# A nanobody against a Methanotrichaceae protein adenylyltransferase

Target, protein adenylyltransferase: MGTEMTGSNKEEEGSLDEILYILSKNKPVLAERYKVKSLGVFGSQVRGEARRDSDVDILVEFEETPDLFRFMDLEDDLVALLRRRVDLVTKRALKGNIGKRILSEVVEV

Starting nanobody, numbered sequentially like the target: QVQLQESGGGLVQAGGSLRLSCAASGSISSFYFMTWYRQAPGKQREWVATMTSDGRIWYASSVEGRFTLSRDNAKNTVYLQMNSLKPEDTAVYYCNLDKRYRDYWGQGTQVTVSS

A model of the two together, with the target as the first chain:
């Protein structure tokens, strides 16, 4: 049994803590279905610049590289879990200075 | 505060069926996730099946094709229909419902599958 949350539900909706909680709780599902090795959140959510309707930038690493169909299914499942738009980025796709910035700010699940 | 009570467990022979129920003391339509877990003696708790609020359902590979997760919002109840049961399905089954980032657990119901 976890600690009971208090306060306004609407004020806490979409927060980084909420996103991390949902991803952490469902990590076993994603690992089994998609061979997910790691997940992290980056971008505006982590920098404290996100609005309620901001996309959630998620960094993923796989045990086995998925085909396009499985990658899109994972993105759709993440949208369903978070009730938010998701920008799903693989660790392998990170390039140059932008990649270094993402890795320096990512909050792992 | 929402309270959960599992029921429907029991002793059944291999190949048989059981339907587990998870009755909630409040509305289940606002939950984000409705999940069943199971735990056999001496083993770690194992994920079985999850339903999201928008109706997506996922199953562990060990139970897919044999178990069906469903809900009845009018009765505030989540169901796990278990068919073609095997001795390795023997475990205490737990219902977990997540509402507004606080999850709720039932006390569990024992399922025992004999050969």
């Amino acid at each position: 049994m976890g600690t009971e949350m208090t306060g306004s539900n609407k004020e806490e909706e979409g927060s980084l803590d909420e996103i991390l909680y949902i991803l952490s709780k469902n990590k076993p599902v994603l690992a089994e279905r998609y061979k997910v090795k790691s997940l992290g959140v980056f971008g505006s959510q982590v920098r404290g610049e996100a609005r309620r309707d901001s996309d959630v930038d998620i960094l993923v690493e796989f045990e086995e590289t998925p085909d396009l169909f499985r990658f899109m299914d994972l993105e759709d499942d993440l949208v369903a879990l978070l009730r938010r738009r998701v920008d799903l980025v693989t660790k392998r796709a990170l390039k140059g200075n932008i990649g270094k910035r993402i890795l320096s700010e990512v909050v792992e699940v | 505060q929402v309270q959960l009570q599992e029921s429907g467990g029991g002793l059944v022979q291999a190949g048989g069926s059981l339907r587990l129920s998870c009755a909630a003391s409040g509305s289940i339509s606002s939950f984000y996730f409705m999940t069943w877990y199971r735990q056999a003696p001496g083993k770690q708790r194992e994920w079985v099946a999850t339903m999201t609020s928008d109706g997506r359902i996922w199953y562990a590979s060990s139970v897919e094709g044999r178990f069906t997760l469903s809900r009845d919002n009018a009765k505030n109840t989540v169901y796990l229909q278990m068919n073609s049961l095997k001795p390795e399905d023997t475990a205490v089954y737990y219902c977990n419902l997540d509402k507004r980032y606080r999850d709720y657990w039932g006390q569990g119901t024992q399922v025992t599958v004999s050969s």

Nothing here has been measured: all structures and effects on binding are computed predictions.

## CDR2 and its CDR3 neighbours

Swap in Trp58→Met and Arg102→Glu, and the nanobody is predicted to bind more strongly. In CDR2, Trp58 lies against target Val29, Arg33, Asp77 and Leu81 and hydrogen-bonds to Asp77. The slimmer methionine gives up that bond and the Val29 contact, while binder Phe33 gains target Lys25 and the backbone of binder Tyr59 bonds to target Arg33. Position 102, in CDR3, goes from grazing target Tyr21 to making no lasting contact. Neither mutation is tested alone, and both carry forward.

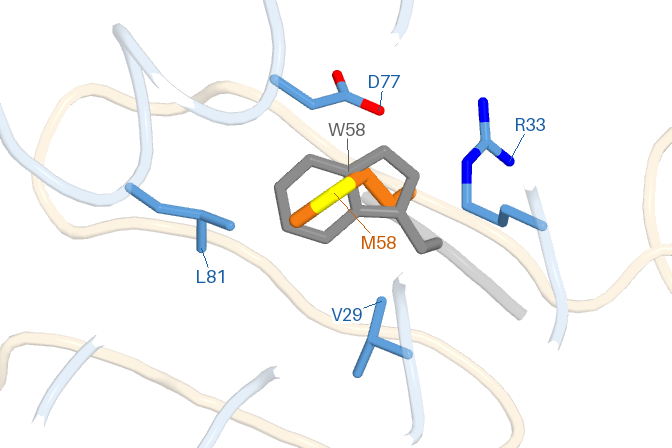
Trp58→Met beside target Val29, Arg33, Asp77 and Leu81, with the old side chain gray, the new one orange and target residues blue. Each close-up shows one of several predicted models, with close polar atoms joined by dashes; some don't hold up in repeat predictions, and the text doesn't count them.

In the Tyr59→Glu and Tyr101→Gln variant, predicted recognition of the target is about unchanged. Position 59 bonds to target Arg33 through its backbone, which glutamate preserves. Gln101 still rests on target Tyr21 but loses the tyrosine's hydrogen bond to the target Asp17 backbone. Neither mutation is kept.

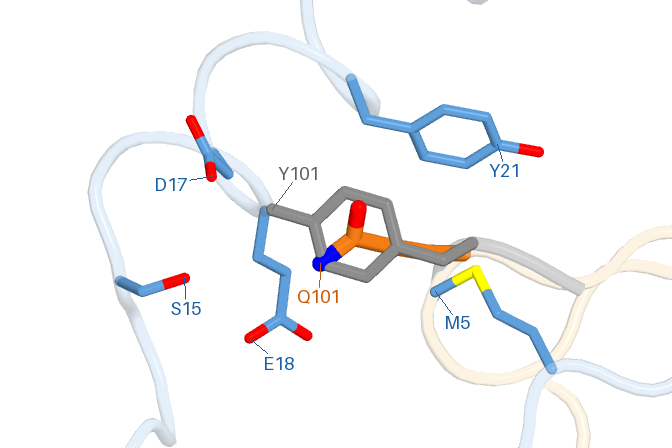
Tyr101→Gln near target Asp17, Glu18 and Tyr21, with the old binder laid onto the new pose.

Next come Thr52→Asn and Met58→Leu, which greatly hurt predicted binding. The original CDR2 side chains both touch target Leu81, with Thr52 also on Ala80. The variant cannot be placed reliably on the target, so its contacts are unknown, and it is dropped.

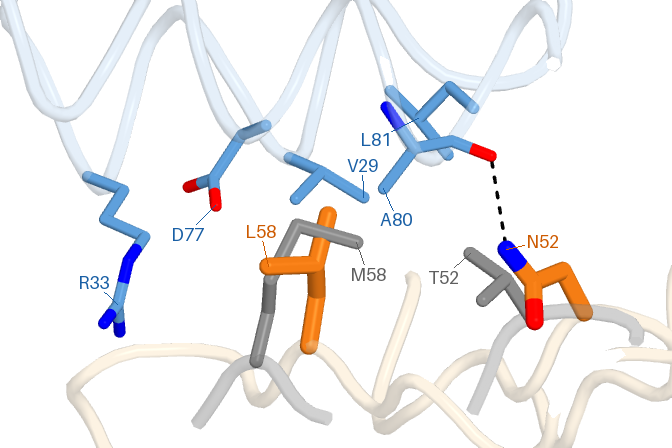
Met58→Leu and Thr52→Asn with target Val29, Arg33, Asp77, Ala80 and Leu81.

With Thr52→Asn alone, the binder is expected to bind far less tightly and again has no dependable pose. This mutation could therefore account for the previous result, leaving leucine's effect open. In this setting, a polar amide may be a poor replacement for threonine against target Ala80 and Leu81. Thr52 stays.

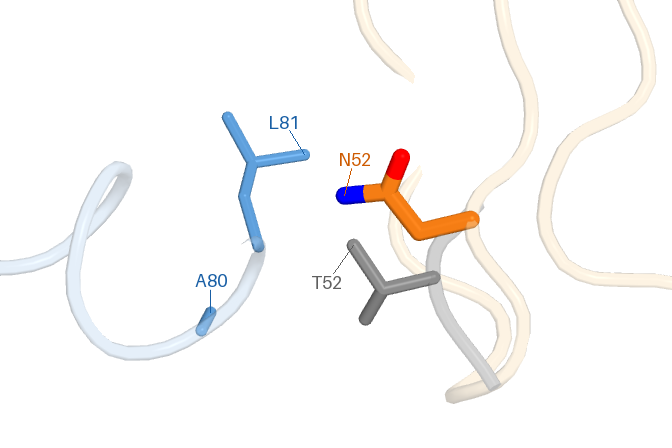
Thr52→Asn beside target Ala80 and Leu81.

Swap in Met58→Tyr and the modelled binding is much weaker, with no clear docking position. Flexible methionine may fit among target Arg33, Asp77 and Leu81 where a rigid phenol cannot. Bulk alone is an unlikely cause, since the starting tryptophan docks there. Met58 stays.

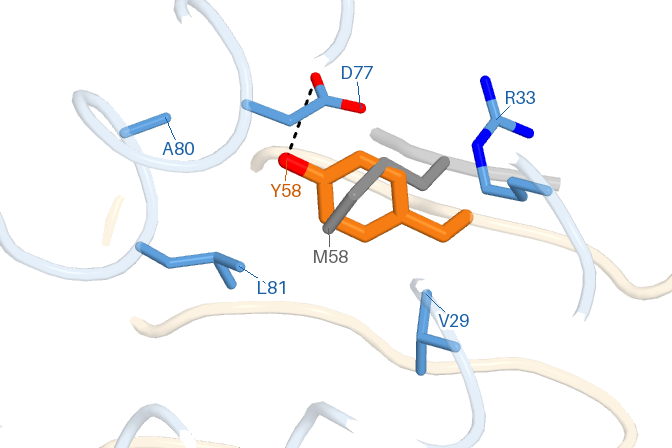
Met58→Tyr among target Val29, Arg33, Asp77, Ala80 and Leu81.

In the Thr52→Val and Tyr101→Val variant, predicted recognition is far poorer and the pose is uncertain. Valine keeps threonine's shape without its hydroxyl, while at 101 it removes the ring lying on target Tyr21 and the group bonding to Asp17. The effects cannot be separated, and both mutations are discarded.

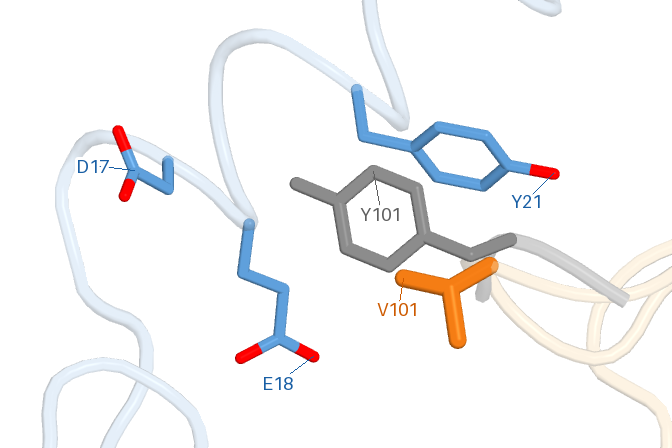
Tyr101→Val near target Asp17, Glu18 and Tyr21, with the variant laid onto the earlier design's pose.

## Around target Lys25 and Glu18

Consider Asp103→Gly, which leaves predicted binding about the same. This CDR3 aspartate forms a salt bridge with target Lys25, whereas glycine makes no persistent contact. The bridge thus seems dispensable, but removing it brings no gain, so Asp103 stays.

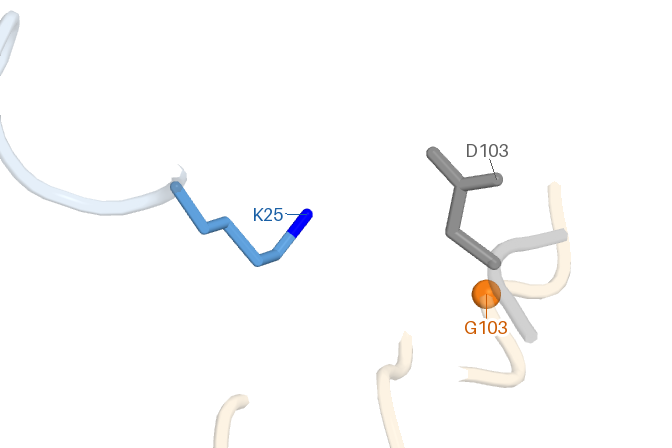
Asp103→Gly beside target Lys25.

With Phe33→Gly and Ser53→Gln, the binder is predicted to bind far less tightly and finds no reliable pose. In CDR1, Phe33 covers target Ile22 and Lys25, while Ser53 in CDR2 only brushes Arg83. Losing the ring is the likelier cause, though this trial does not isolate it. The pair is dropped.

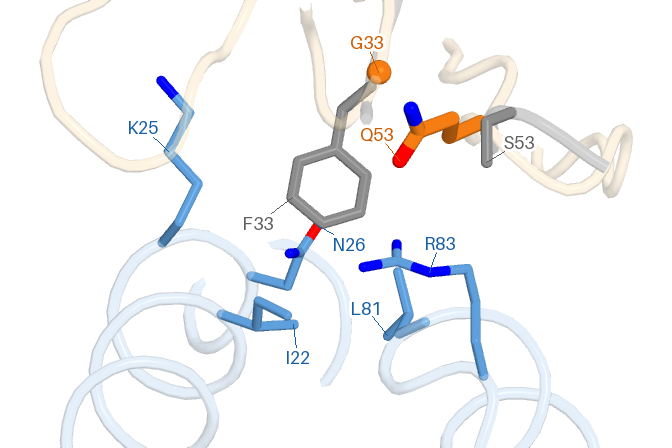
Phe33→Gly and Ser53→Gln near target Ile22, Lys25, Asn26, Leu81 and Arg83, with the variant laid onto the earlier design's pose.

Swap in Arg100→Glu and the expected binding matches that of the best design so far. This CDR3 arginine only skims target Glu18, and glutamate makes no regular contact, which probably explains why reversing the charge matters so little. Arg100 stays.

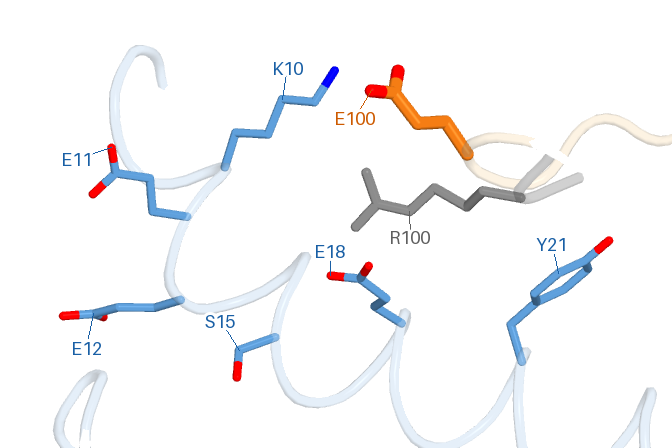
Arg100→Glu near target Lys10, Glu11, Glu12, Ser15, Glu18 and Tyr21.

## The patch from target Asp77 to Arg83

In the Thr52→Asn and Arg56→Tyr variant, predicted recognition is better. Arg56, in CDR2, lies along target Asp76, Asp77 and Ala80 and salt-bridges to Asp77. Tyrosine instead hydrogen-bonds to Asp77 and rests on Ala80, while Asn52 trades threonine's packing for a bond to the Ala80 backbone. Binder Asp54 gains a salt bridge to target Arg83, and binder Phe33 and Met58 reach target Asn26 and Val29, respectively.

Asn52 alone is strongly unfavorable, so Tyr56 makes the difference, perhaps by seating the loop where the amide finds a partner. Both carry forward.

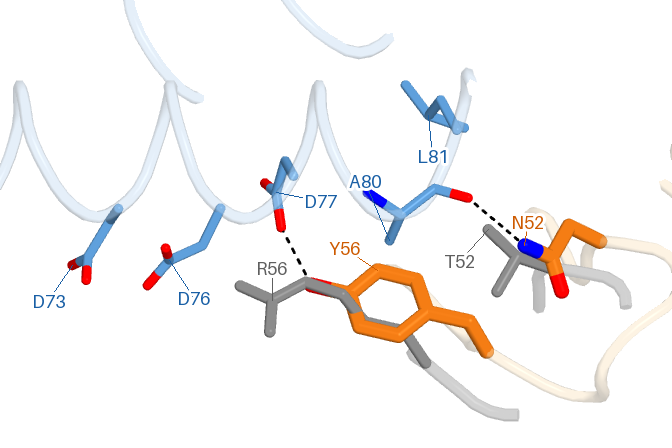
Arg56→Tyr and Thr52→Asn with target Asp73, Asp76, Asp77, Ala80 and Leu81.

Now take Phe33→Leu and Tyr101→Ile, which severely hurt predicted binding and leave the pose unresolved. Phe33 spans target Ile22, Lys25, Asn26 and Leu81, and Tyr101 lies on target Tyr21. The smaller aliphatic side chains may not cover these surfaces as the rings do. Neither is kept.

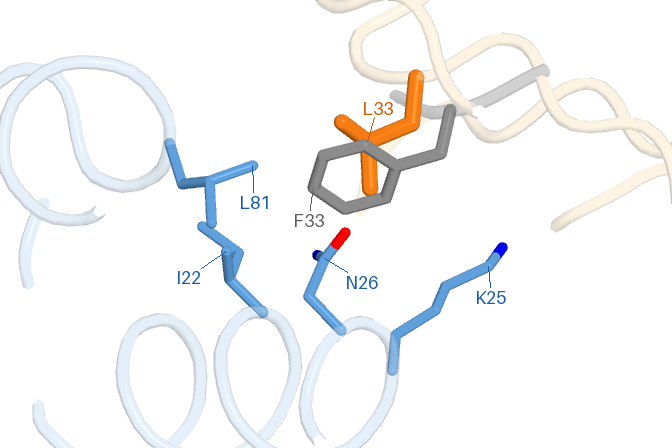
Phe33→Leu among target Ile22, Lys25, Asn26 and Leu81.

With Asp54→Gln and Tyr101→Ile, the binder is modelled as binding less tightly. Neutral Gln54 still touches target Arg83 but loses the salt bridge, and Ile101 loses hold of target Tyr21, which binder Arg100 now meets. Binder Phe33, Trp47 and Met58 also lose target Leu81, Glu32 and Arg33, respectively. The pair is dropped. Since Ile101 can dock here, Leu33 probably contributes to the previous trial's larger loss.

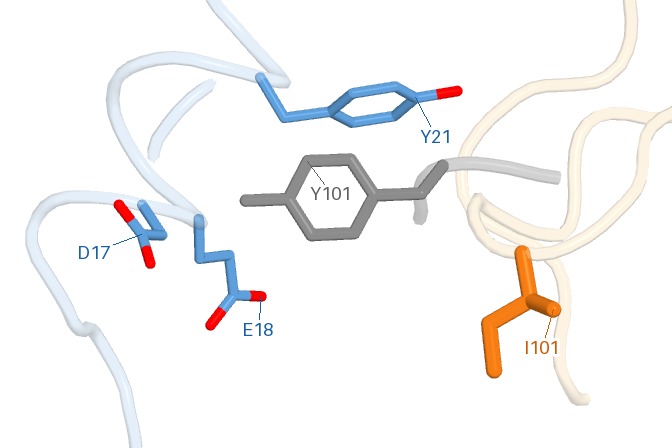
Tyr101→Ile near target Asp17, Glu18 and Tyr21.

## The target Tyr21 helix and the CDR2 flank

Swap in Tyr32→Trp and the result is a stronger predicted binder. The CDR1 tyrosine hydrogen-bonds to target Glu18, whereas tryptophan spreads over Glu18, Tyr21 and Ile22. The broader ring presumably buries enough surface to outweigh losing both that bond and binder Met58's contact with target Arg33. Trp32 carries forward.

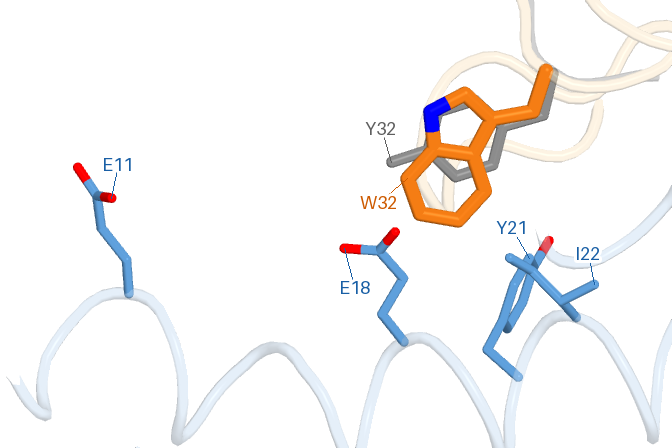
Tyr32→Trp beside target Glu11, Glu18, Tyr21 and Ile22.

In the Asp98→Tyr and Asp103→Leu variant, computed recognition is far poorer, with no trustworthy pose. Both CDR3 aspartates salt-bridge to target Lys25, and Asp98 also hydrogen-bonds to target Tyr21. Removing both may leave the lysine without a countercharge, and the larger replacements may crowd it. Both aspartates stay.

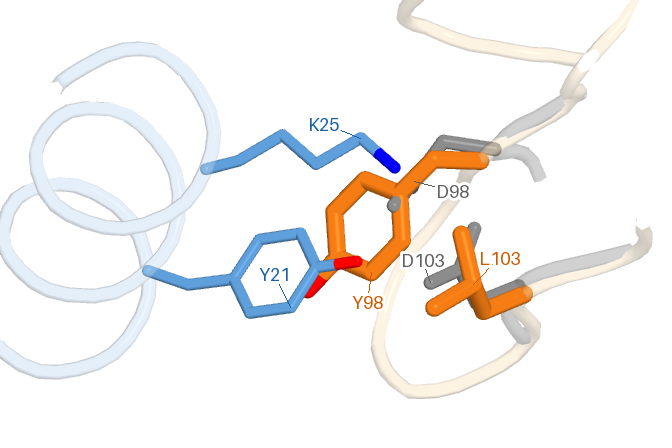
Asp98→Tyr and Asp103→Leu near target Tyr21 and Lys25, with the variant laid onto the earlier design's pose.

Consider Asn52→Ile and Tyr59→Met, which help predicted binding. Isoleucine exchanges the bond to the target Ala80 backbone for nonpolar contact with Ala80 and Leu81. Met59 only grazes target Arg33, without the earlier backbone bond. The contacts point to Ile52, though neither mutation is tested alone. Both carry forward.

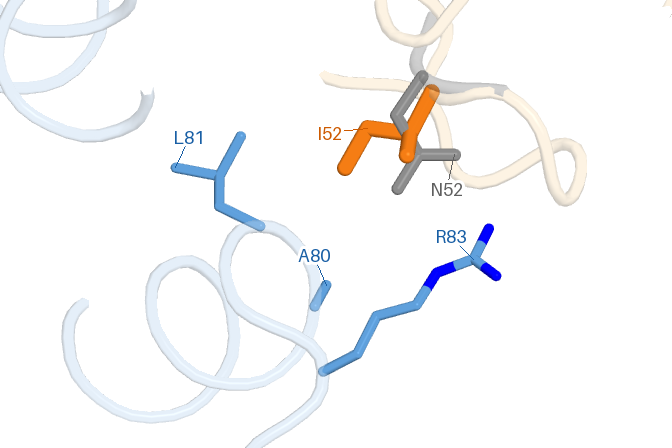
Asn52→Ile beside target Ala80, Leu81 and Arg83.

With Asp103→Phe, the binder is expected to bind less tightly. The salt bridge to target Lys25 gives way to glancing contact with Tyr21 and Lys25. Glycine is tolerated here in an earlier design, so the ring's bulk may matter more than the lost charge. Asp103 stays.

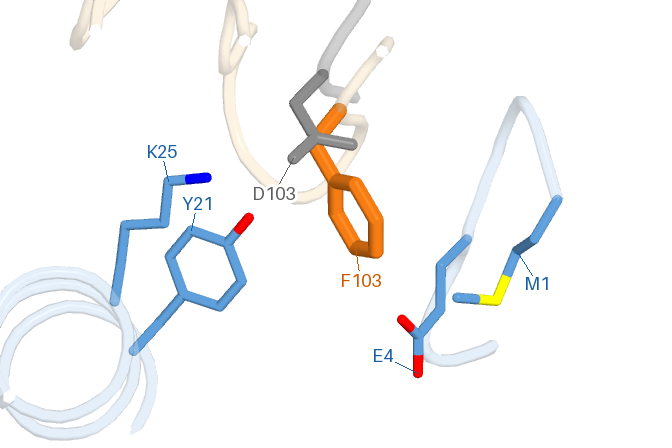
Asp103→Phe near target Met1, Glu4, Tyr21 and Lys25.

## The whole interface

The best design overall carries Tyr32→Trp, Thr52→Ile, Arg56→Tyr, Trp58→Met, Tyr59→Met and Arg102→Glu. It is predicted to bind far better than the starting nanobody, with a confidently modelled interface.

Final sequence: QVQLQESGGGLVQAGGSLRLSCAASGSISSFWFMTWYRQAPGKQREWVATMISDGYIMMASSVEGRFTLSRDNAKNTVYLQMNSLKPEDTAVYYCNLDKRYEDYWGQGTQVTVSS

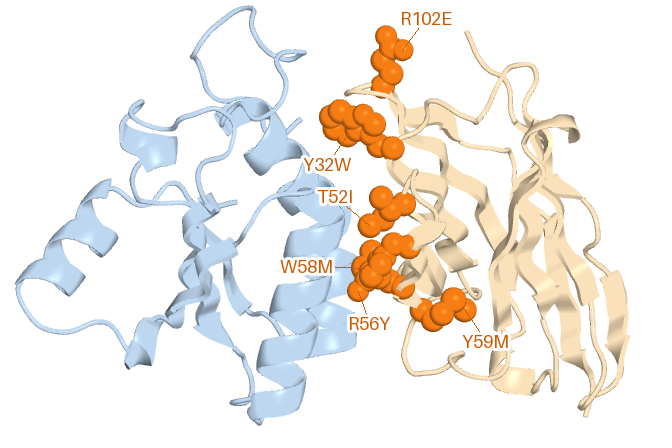
The final complex, with the target pale blue, the binder pale orange and side chains that differ from the start as orange spheres.

Along the target helix bearing Glu18, Tyr21 and Ile22, the predictions favor aromatic cover from binder Trp32, Phe33 and probably Tyr101, although glutamine at 101 is tolerated in one pairing. They also favor keeping acidic partners for target Lys25, with binder Asp98 the likelier anchor and Asp103 replaceable by glycine.

At target Asp77, Ala80 and Leu81, they favor nonpolar Ile52, flexible Met58 and a Tyr56 that both packs and hydrogen-bonds. Framework Trp47 and Ser61 meet target Glu32 and binder Asn96 bonds to Lys25, but these remain untested. Binder positions 59, 100 and 102 seem permissive.

The predictions disfavor tyrosine at 58, phenylalanine at 103 and asparagine at 52 alongside Arg56. On evidence from paired mutations only, they also argue against shrinking Phe33, putting valine or isoleucine at 101, or replacing Asp98 and Asp103 together with bulky uncharged residues.